# A minibinder against a winged helix-turn-helix regulator

The target, a winged helix-turn-helix transcriptional regulator from Methanobrevibacter: MTDEKNDGCCECNLTSEILENLPENEELEEISDIFKSIADPTRLKILFLLKNGELCVCEIFDALDKSQSTVSHHLHILKKEKIINGRKEGKWIYYKLNNPKILESINEFSKVAK

The starting binder, 76 residues long: QSLMEIFLSKSYGAKSLVFNYKMFQHKKEEFLDYVYENGLEESPEVKEEIKQYDKENKEFKKIVKKAVKEDKKKNQ

In silico complex, binder last:
Amino acid sequence: MTDEKNDGCCECNLTSEILENLPENEELEEISDIFKSIADPTRLKILFLLKNGELCVCEIFDALDKSQSTVSHHLHILKKEKIINGRKEGKWIYYKLNNPKILESINEFSKVAK
Amino acid sequence: QSLMEIFLSKSYGAKSLVFNYKMFQHKKEEFLDYVYENGLEESPEVKEEIKQYDKENKEFKKIVKKAVKEDKKKNQ
């Protein structure tokens, strides 16, 4: 049976190889959650503040023009996805990047979008 | 007596104000971390405390900035 109908320029270019090599939905959701956690200008500023190592939380608050509750919510979002780690030393709270290579990855993404 | 008022009452000059403001920030972060870790941020009582805390933080910061500026002026 021939299908000559051409009401538009629709061709079937999707191959079974592409479909078979798609990442699993769970893997795509994990990747998506990471991107969502950093898709905010304030959260990106926090990551770059931590470029050279650990900061105490008061240094982070002083560097941002936001309320402490707003910044703390951003810190929680980043911590939940394990992008940053918190630690206490006595009464002092410090944050650091879990993997500083995330900054290199972010910079590479910005180059592709240009 | 609010937490901010307690820390202010223990401060005797610009240097101690800076230190006690940092302590205030860290103590409030401990509270906020607990709130978010436990999903408590939607409670009306917690929301009100968060608002009061942000107001106090802003107020304390202004007091510290003024004291530091005056201290630099005296030391010129």
């Amino acid at each position: 049976m021939t299908d000559e109908k051409n009401d538009g320029c629709c061709e079937c270019n999707l191959t079974s190889e592409i479909l078979e090599n798609l990442p699993e939905n769970e893997e795509l959701e994990e990747i998506s959650d990471i991107f969502k956690s950093i898709a905010d200008p304030t959260r990106l500023k926090i990551l770059f503040l931590l470029k050279n190592g650990e900061l105490c939380v008061c240094e982070i608050f002083d560097a941002l023009d936001k309320s402490q509750s707003t910044v703390s919510h951003h810190l929680h979002i980043l911590k939940k996805e394990k992008i940053i780690n918190g630690r206490k030393e006595g009464k002092w709270i410090y944050y650091k990047l879990n993997n500083p290579k995330i900054l290199e990855s972010i910079n590479e993404f910005s180059k592709v979008a240009k | 007596q609010s937490l901010m008022e307690i820390f202010l009452s223990k401060s005797y000059g610009a240097k101690s104000l800076v230190f006690n403001y940092k302590m205030f920030q860290h103590k409030k972060e401990e509270f906020l971390d607990y709130v978010y870790e436990n999903g408590l941020e939607e409670s009306p009582e917690v929301k009100e405390e968060i608002k009061q805390y942000d107001k106090e933080n802003k107020e304390f910061k202004k007091i510290v900035k003024k004291a530091v500026k005056e201290d630099k002026k005296k030391n010129q």

The site spans the target's helices, from Val57 to Lys79, and neighbouring strands carrying Lys88, Trp92, Ile93 and Tyr95. The binder lays helix 2 across this surface, while its helix 3 reaches target Gln68 and Ser69. Every structure here is predicted, and every binding outcome is computed from those structures rather than measured.

## Helix 2 and the binder's tail

Problem: How does the Y36F candidate bind compared with the starting design?

Solution: It is predicted to bind about as well. On helix 2, Phe36 rests against target Ser72, His73 and His76 just as tyrosine does, so the hydroxyl seems dispensable here. The starting sequence remains the working design.

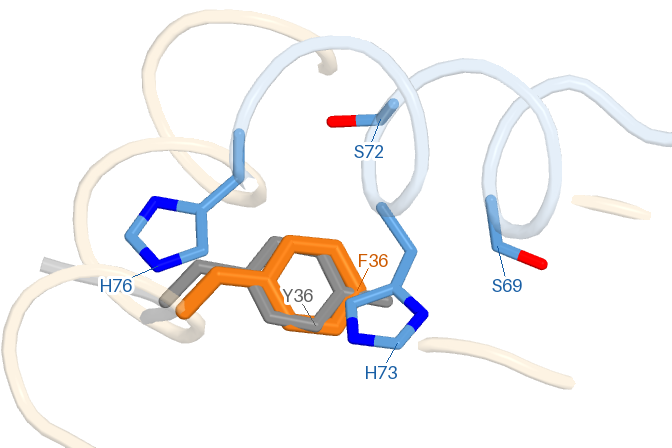
Y36F beside target Ser69, Ser72, His73 and His76, with the old side chain gray, the new one orange and target residues blue. Here and below, any dashes link polar atoms that lie close in one sampled model; the text goes by what most predictions agree on, which may be fewer bonds.

Problem: Do E70K and Q76N together leave binding intact?

Solution: Yes, predicted binding is essentially untouched. Binder position 70, in helix 3, and position 76, at the chain's end, make no lasting target contact before or after. Neither mutation is kept.

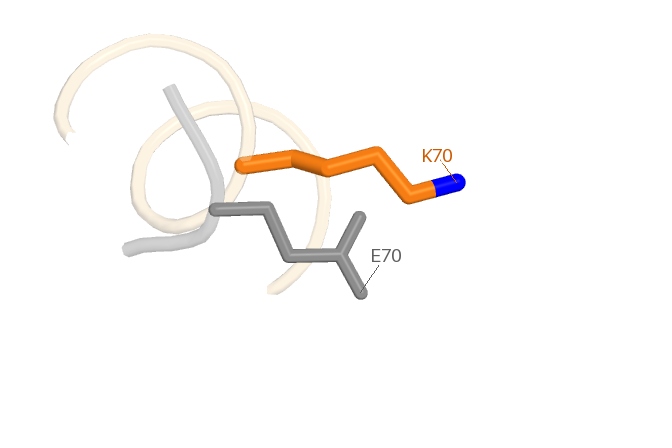
E70K, with no target residue near enough to draw.

Problem: Does E37W increase binding, decrease it or leave it unchanged?

Solution: Predicted binding decreases sharply. Glu37, on binder helix 2, only grazes target His76, yet the tryptophan candidate has no reliable placement on the target. So slight a contact does not explain the loss. Glu37 stays.

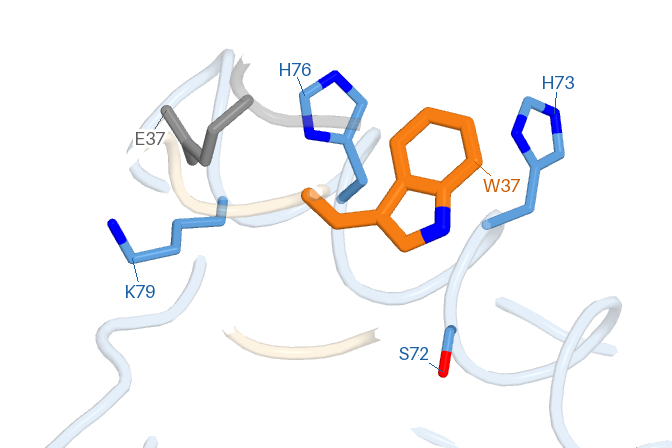
E37W near target Ser72, His73, His76 and Lys79.

## Beside the target's strands

Problem: What is the binding verdict on H26E with L32H?

Solution: Unfavorable, with far weaker binding predicted. Binder His26 nestles among target Cys56, Val57, Cys58, Trp92 and Ile93, hydrogen bonding to the Ile93 backbone. Further along helix 2, Leu32 covers target Gln68, Ser69 and Ser72. The candidate finds no convincing fit and is dropped, though neither mutation can be blamed alone.

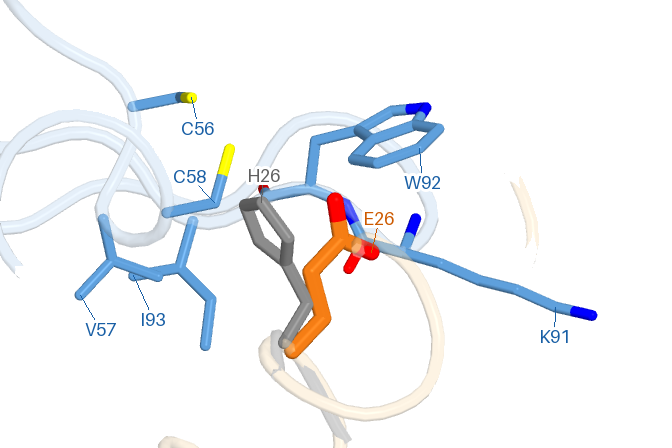
H26E overlaid on the working design's pose, among target Cys56, Val57, Cys58, Trp92 and Ile93.

Problem: Would H26Y alone count as an affinity-maturing mutation?

Solution: No, it severely erodes predicted affinity, and the bound arrangement becomes uncertain. Tyrosine is aromatic too, but it is larger and lacks histidine's ring nitrogens, so it probably cannot reproduce the bond to the target's Ile93 backbone. His26 is retained.

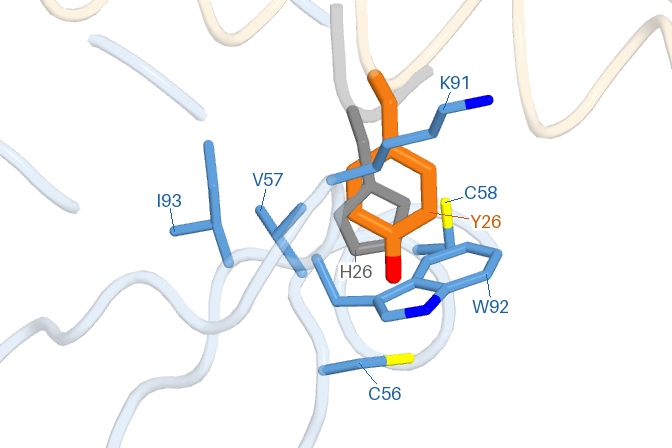
H26Y among target Cys56, Val57, Cys58, Trp92 and Ile93.

Problem: Where does a candidate with E29Y and N57S land relative to the working design?

Solution: On par, by prediction. Glu29, on binder helix 2, lies against target Val57, Phe61 and Ile93 and hydrogen bonds to Ser72 and Tyr95. Tyrosine loses the Ser72 bond but adds packing against Ser72, Leu75 and Tyr95, perhaps an even trade. On binder helix 3, Ser57 preserves asparagine's hydrogen bond to target Gln68. The pair is not adopted.

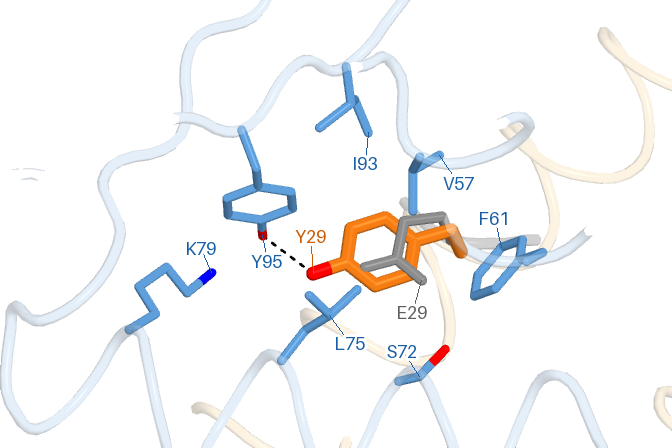
E29Y with target Val57, Phe61, Ser72, Leu75, Ile93 and Tyr95.

Problem: How does binding compare when Q25R and E29R come together?

Solution: It is predicted to be far weaker. Gln25, on binder helix 2, touches target Cys58 and Phe61, hydrogen bonds to Asp62 and makes a backbone hydrogen bond with Gln68. Replacing both it and Glu29 puts long, positive side chains one helical turn apart. They may crowd or repel each other, but there is no trustworthy complex to inspect. The candidate is set aside.

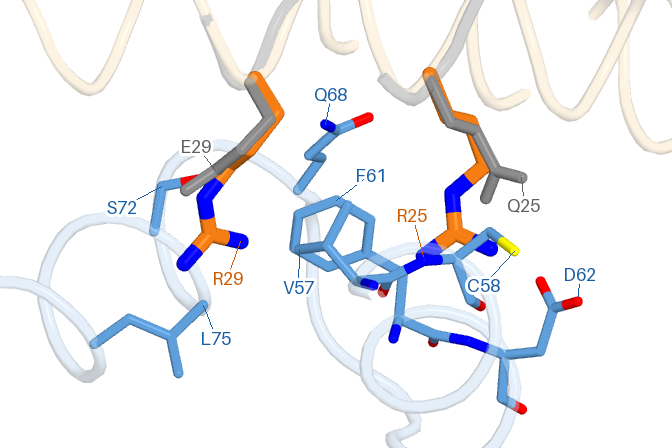
Q25R and E29R overlaid on the working design's pose, near target Val57, Phe61, Asp62, Gln68 and Ser72.

## Across helices 2 and 3

Problem: Does binding survive L17V with Y53R?

Solution: No, predicted binding is badly impaired, with no dependable docking. Neither binder Leu17, in helix 2, nor Tyr53, in helix 3, steadily touches the target, so contacts offer no explanation. The pair might disturb the binder's own fold, and it is discarded.

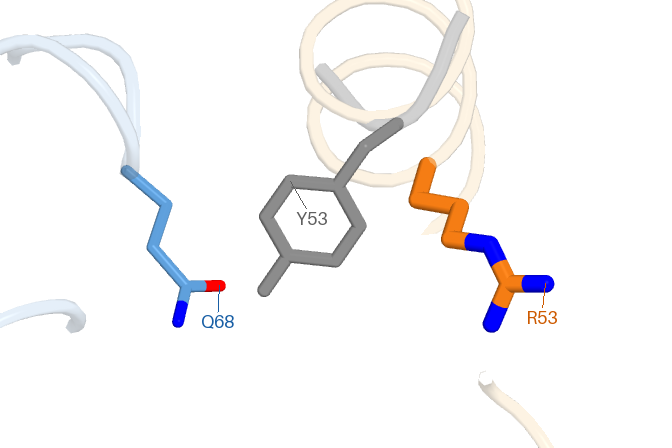
Y53R overlaid on the working design's pose, near target Gln68.

Problem: Is binding increased, decreased or unchanged by Q25Y with L32N?

Solution: Greatly decreased, in a prediction that leaves the binder's position unresolved. Tyrosine may fit poorly where binder Gln25 bonds to target Asp62, and polar asparagine may not replace Leu32's packing over target Gln68, Ser69 and Ser72. The effects cannot be separated, and neither mutation is kept.

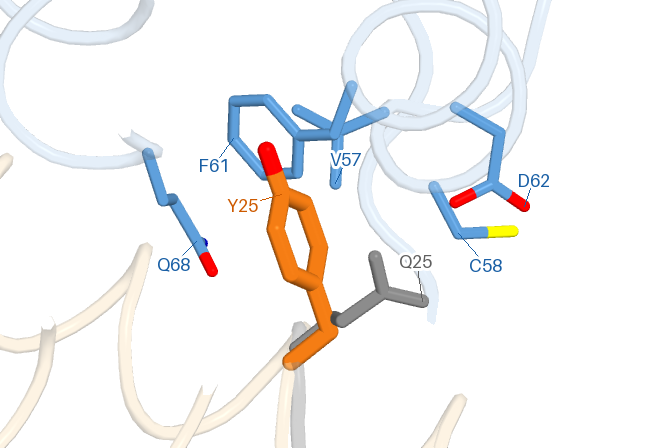
Q25Y overlaid on the working design's pose, beside target Cys58, Phe61, Asp62 and Gln68.

Problem: What is the verdict on E29P with I50V?

Solution: Unfavorable, with much weaker computed binding and no credible complex. Proline cannot supply binder Glu29's hydrogen bonds to target Ser72 and Tyr95, and it tends to break helices. That makes it the likelier cause, since Ile50 on binder helix 3 only brushes target Ser69, but neither mutation is tested alone. Both are dropped.

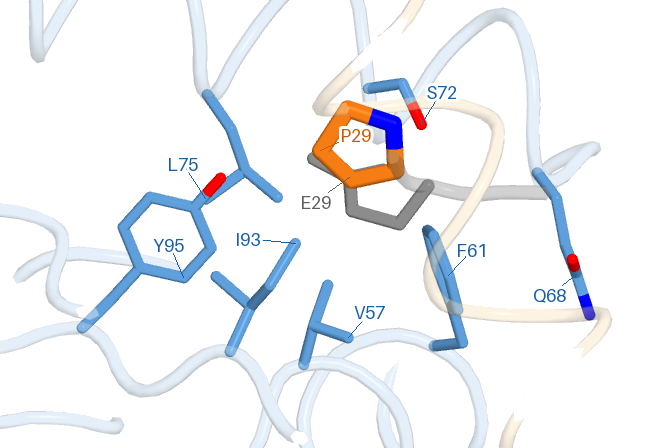
E29P with target Val57, Phe61, Ser72, Ile93 and Tyr95.

Problem: Would H26F mature affinity?

Solution: No, modelled affinity falls steeply, and the binder's placement is again doubtful. Phenylalanine's ring cannot hydrogen bond to the target's Ile93 backbone. Taken with H26Y, this suggests that the position needs histidine's size or polarity, beyond simple aromaticity. His26 stays.

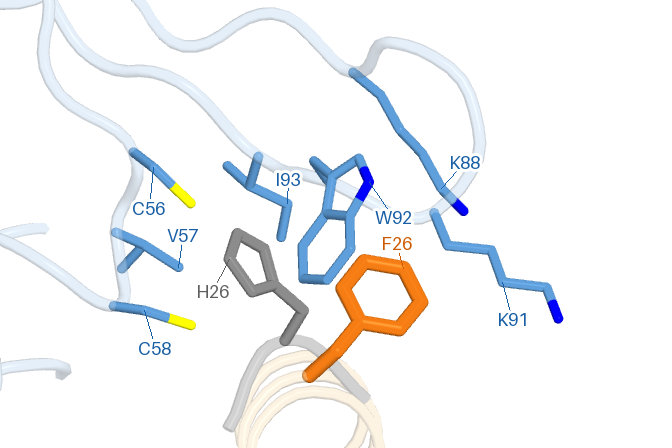
H26F among target Cys56, Val57, Cys58, Trp92 and Ile93.

Problem: Where does E49L land against the working design?

Solution: About level in predicted binding. Neither glutamate nor leucine at this helix 3 position holds a target contact, which probably explains why losing the charge matters little. The working design is unchanged.

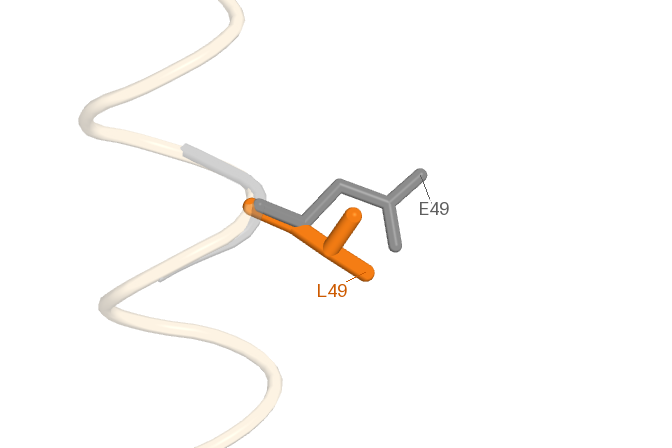
E49L, with no target residue within drawing range.

## Along the contact face of helix 2

Problem: How does the candidate with only Q25R bind compared with the working design?

Solution: It is predicted to bind more tightly, and it becomes the working design. Binder Arg25 keeps the packing on target Cys58 and Phe61 and the backbone hydrogen bond with Gln68. The hydrogen bond to Asp62 becomes a salt bridge, and this pairing of opposite charges plausibly supplies the gain. The earlier loss with Q25R and E29R therefore points to Arg29, alone or in combination.

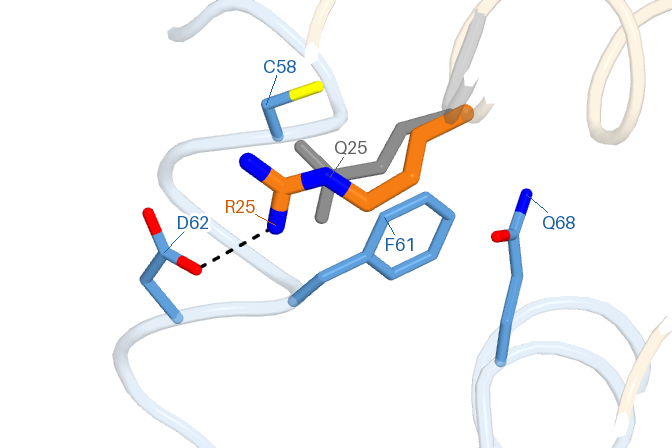
Q25R beside target Cys58, Phe61, Asp62 and Gln68.

Problem: Does Y36L leave binding intact?

Solution: No, it greatly impairs predicted binding. Binder Tyr36 spans target Ser72, His73 and His76, whereas leucine reaches only His76. Elsewhere, binder Lys28 loses its contact with target Gln68, and binder Asp54 its hydrogen bond to the target's Ser69 backbone. The broad ring may help seat the whole binder, and Tyr36 is retained.

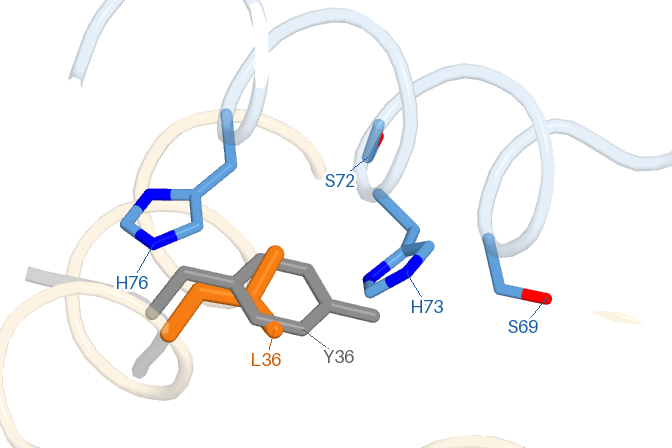
Y36L beside target Ser69, Ser72, His73 and His76.

Problem: Do M23L and K28Y together raise binding, lower it or leave it unchanged?

Solution: They raise predicted binding, and both helix 2 mutations join the working design. Leu23 meets target Lys91 and Trp92 as methionine does, and Tyr28 takes over lysine's contact with target Gln68. Less flexible side chains might pack better, but the unchanged partners reveal neither the cause nor which mutation matters.

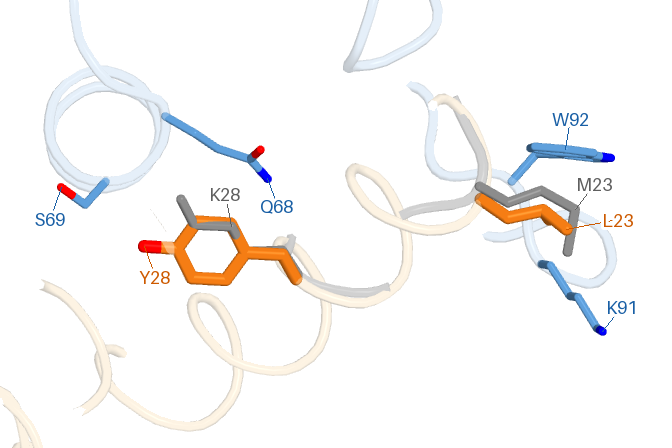
M23L and K28Y with target Gln68, Ser69, Lys91 and Trp92.

Problem: What is the binding verdict on Y36H?

Solution: Unfavorable, as far weaker binding is expected and no reliable bound structure emerges. In the current working design, Tyr36 hydrogen bonds to the target's Ser69 backbone besides covering Ser72, His73 and His76. Since phenylalanine is tolerated earlier and leucine is not, the smaller, more polar histidine probably offers too little flat packing surface. Tyr36 stays.

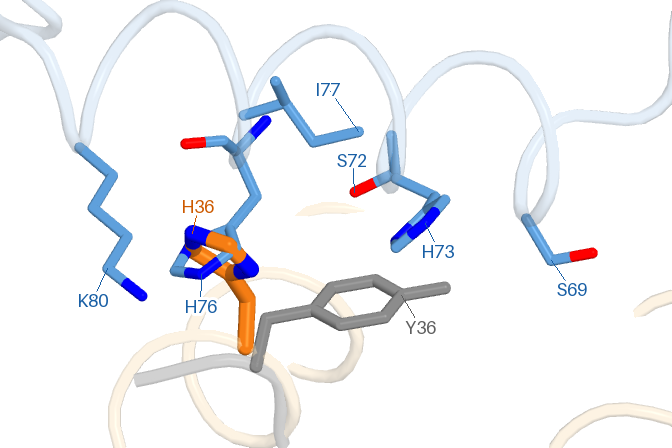
Y36H overlaid on the working design's pose, near target Ser69, Ser72, His73 and His76.

## The whole interface

The best design carries M23L, Q25R and K28Y and is predicted, with a confident interface, to bind far better than the start: QSLMEIFLSKSYGAKSLVFNYKLFRHKYEEFLDYVYENGLEESPEVKEEIKQYDKENKEFKKIVKKAVKEDKKKNQ

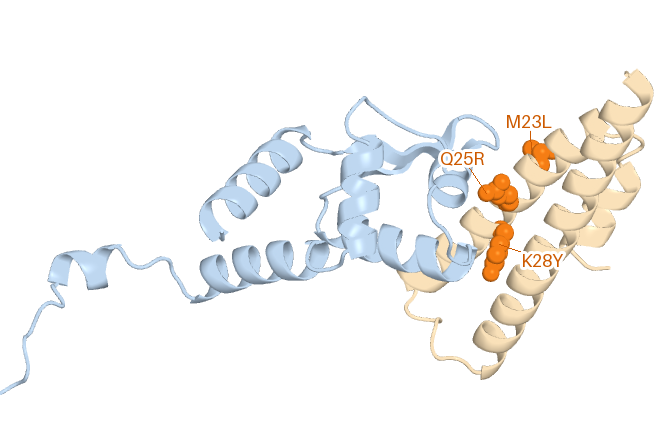
The final complex, with the target pale blue, the binder pale orange and the M23L, Q25R and K28Y side chains as orange spheres.

The predictions favor an interface carried by binder helix 2: arginine at 25 opposite target Asp62, histidine at 26 against the target's Ile93 backbone, and a six-membered aromatic ring at 36 over target Ser72, His73 and His76. Binder Leu23 and Tyr28 are favored as a pair. Position 29 accepts glutamate or, alongside N57S, tyrosine, both of which hydrogen bond to target Tyr95.

Around these, binder Phe19 and Lys22 cover target Trp92, binder Leu32 lies over target Gln68, Ser69 and Ser72, and helix 3 adds hydrogen bonds through Asp54 and Asn57. Acidic binder residues meet the target's lysines, Glu30 pairing with Lys88, and Asp33 and Glu37 with Lys79.

The predictions disfavor larger rings at binder position 26, leucine or histidine at 36, and tryptophan at 37. With less certainty, because the evidence comes from paired mutations, they also argue against arginine or proline at 29, tyrosine at 25, polar replacements for Leu32, and combining L17V with Y53R.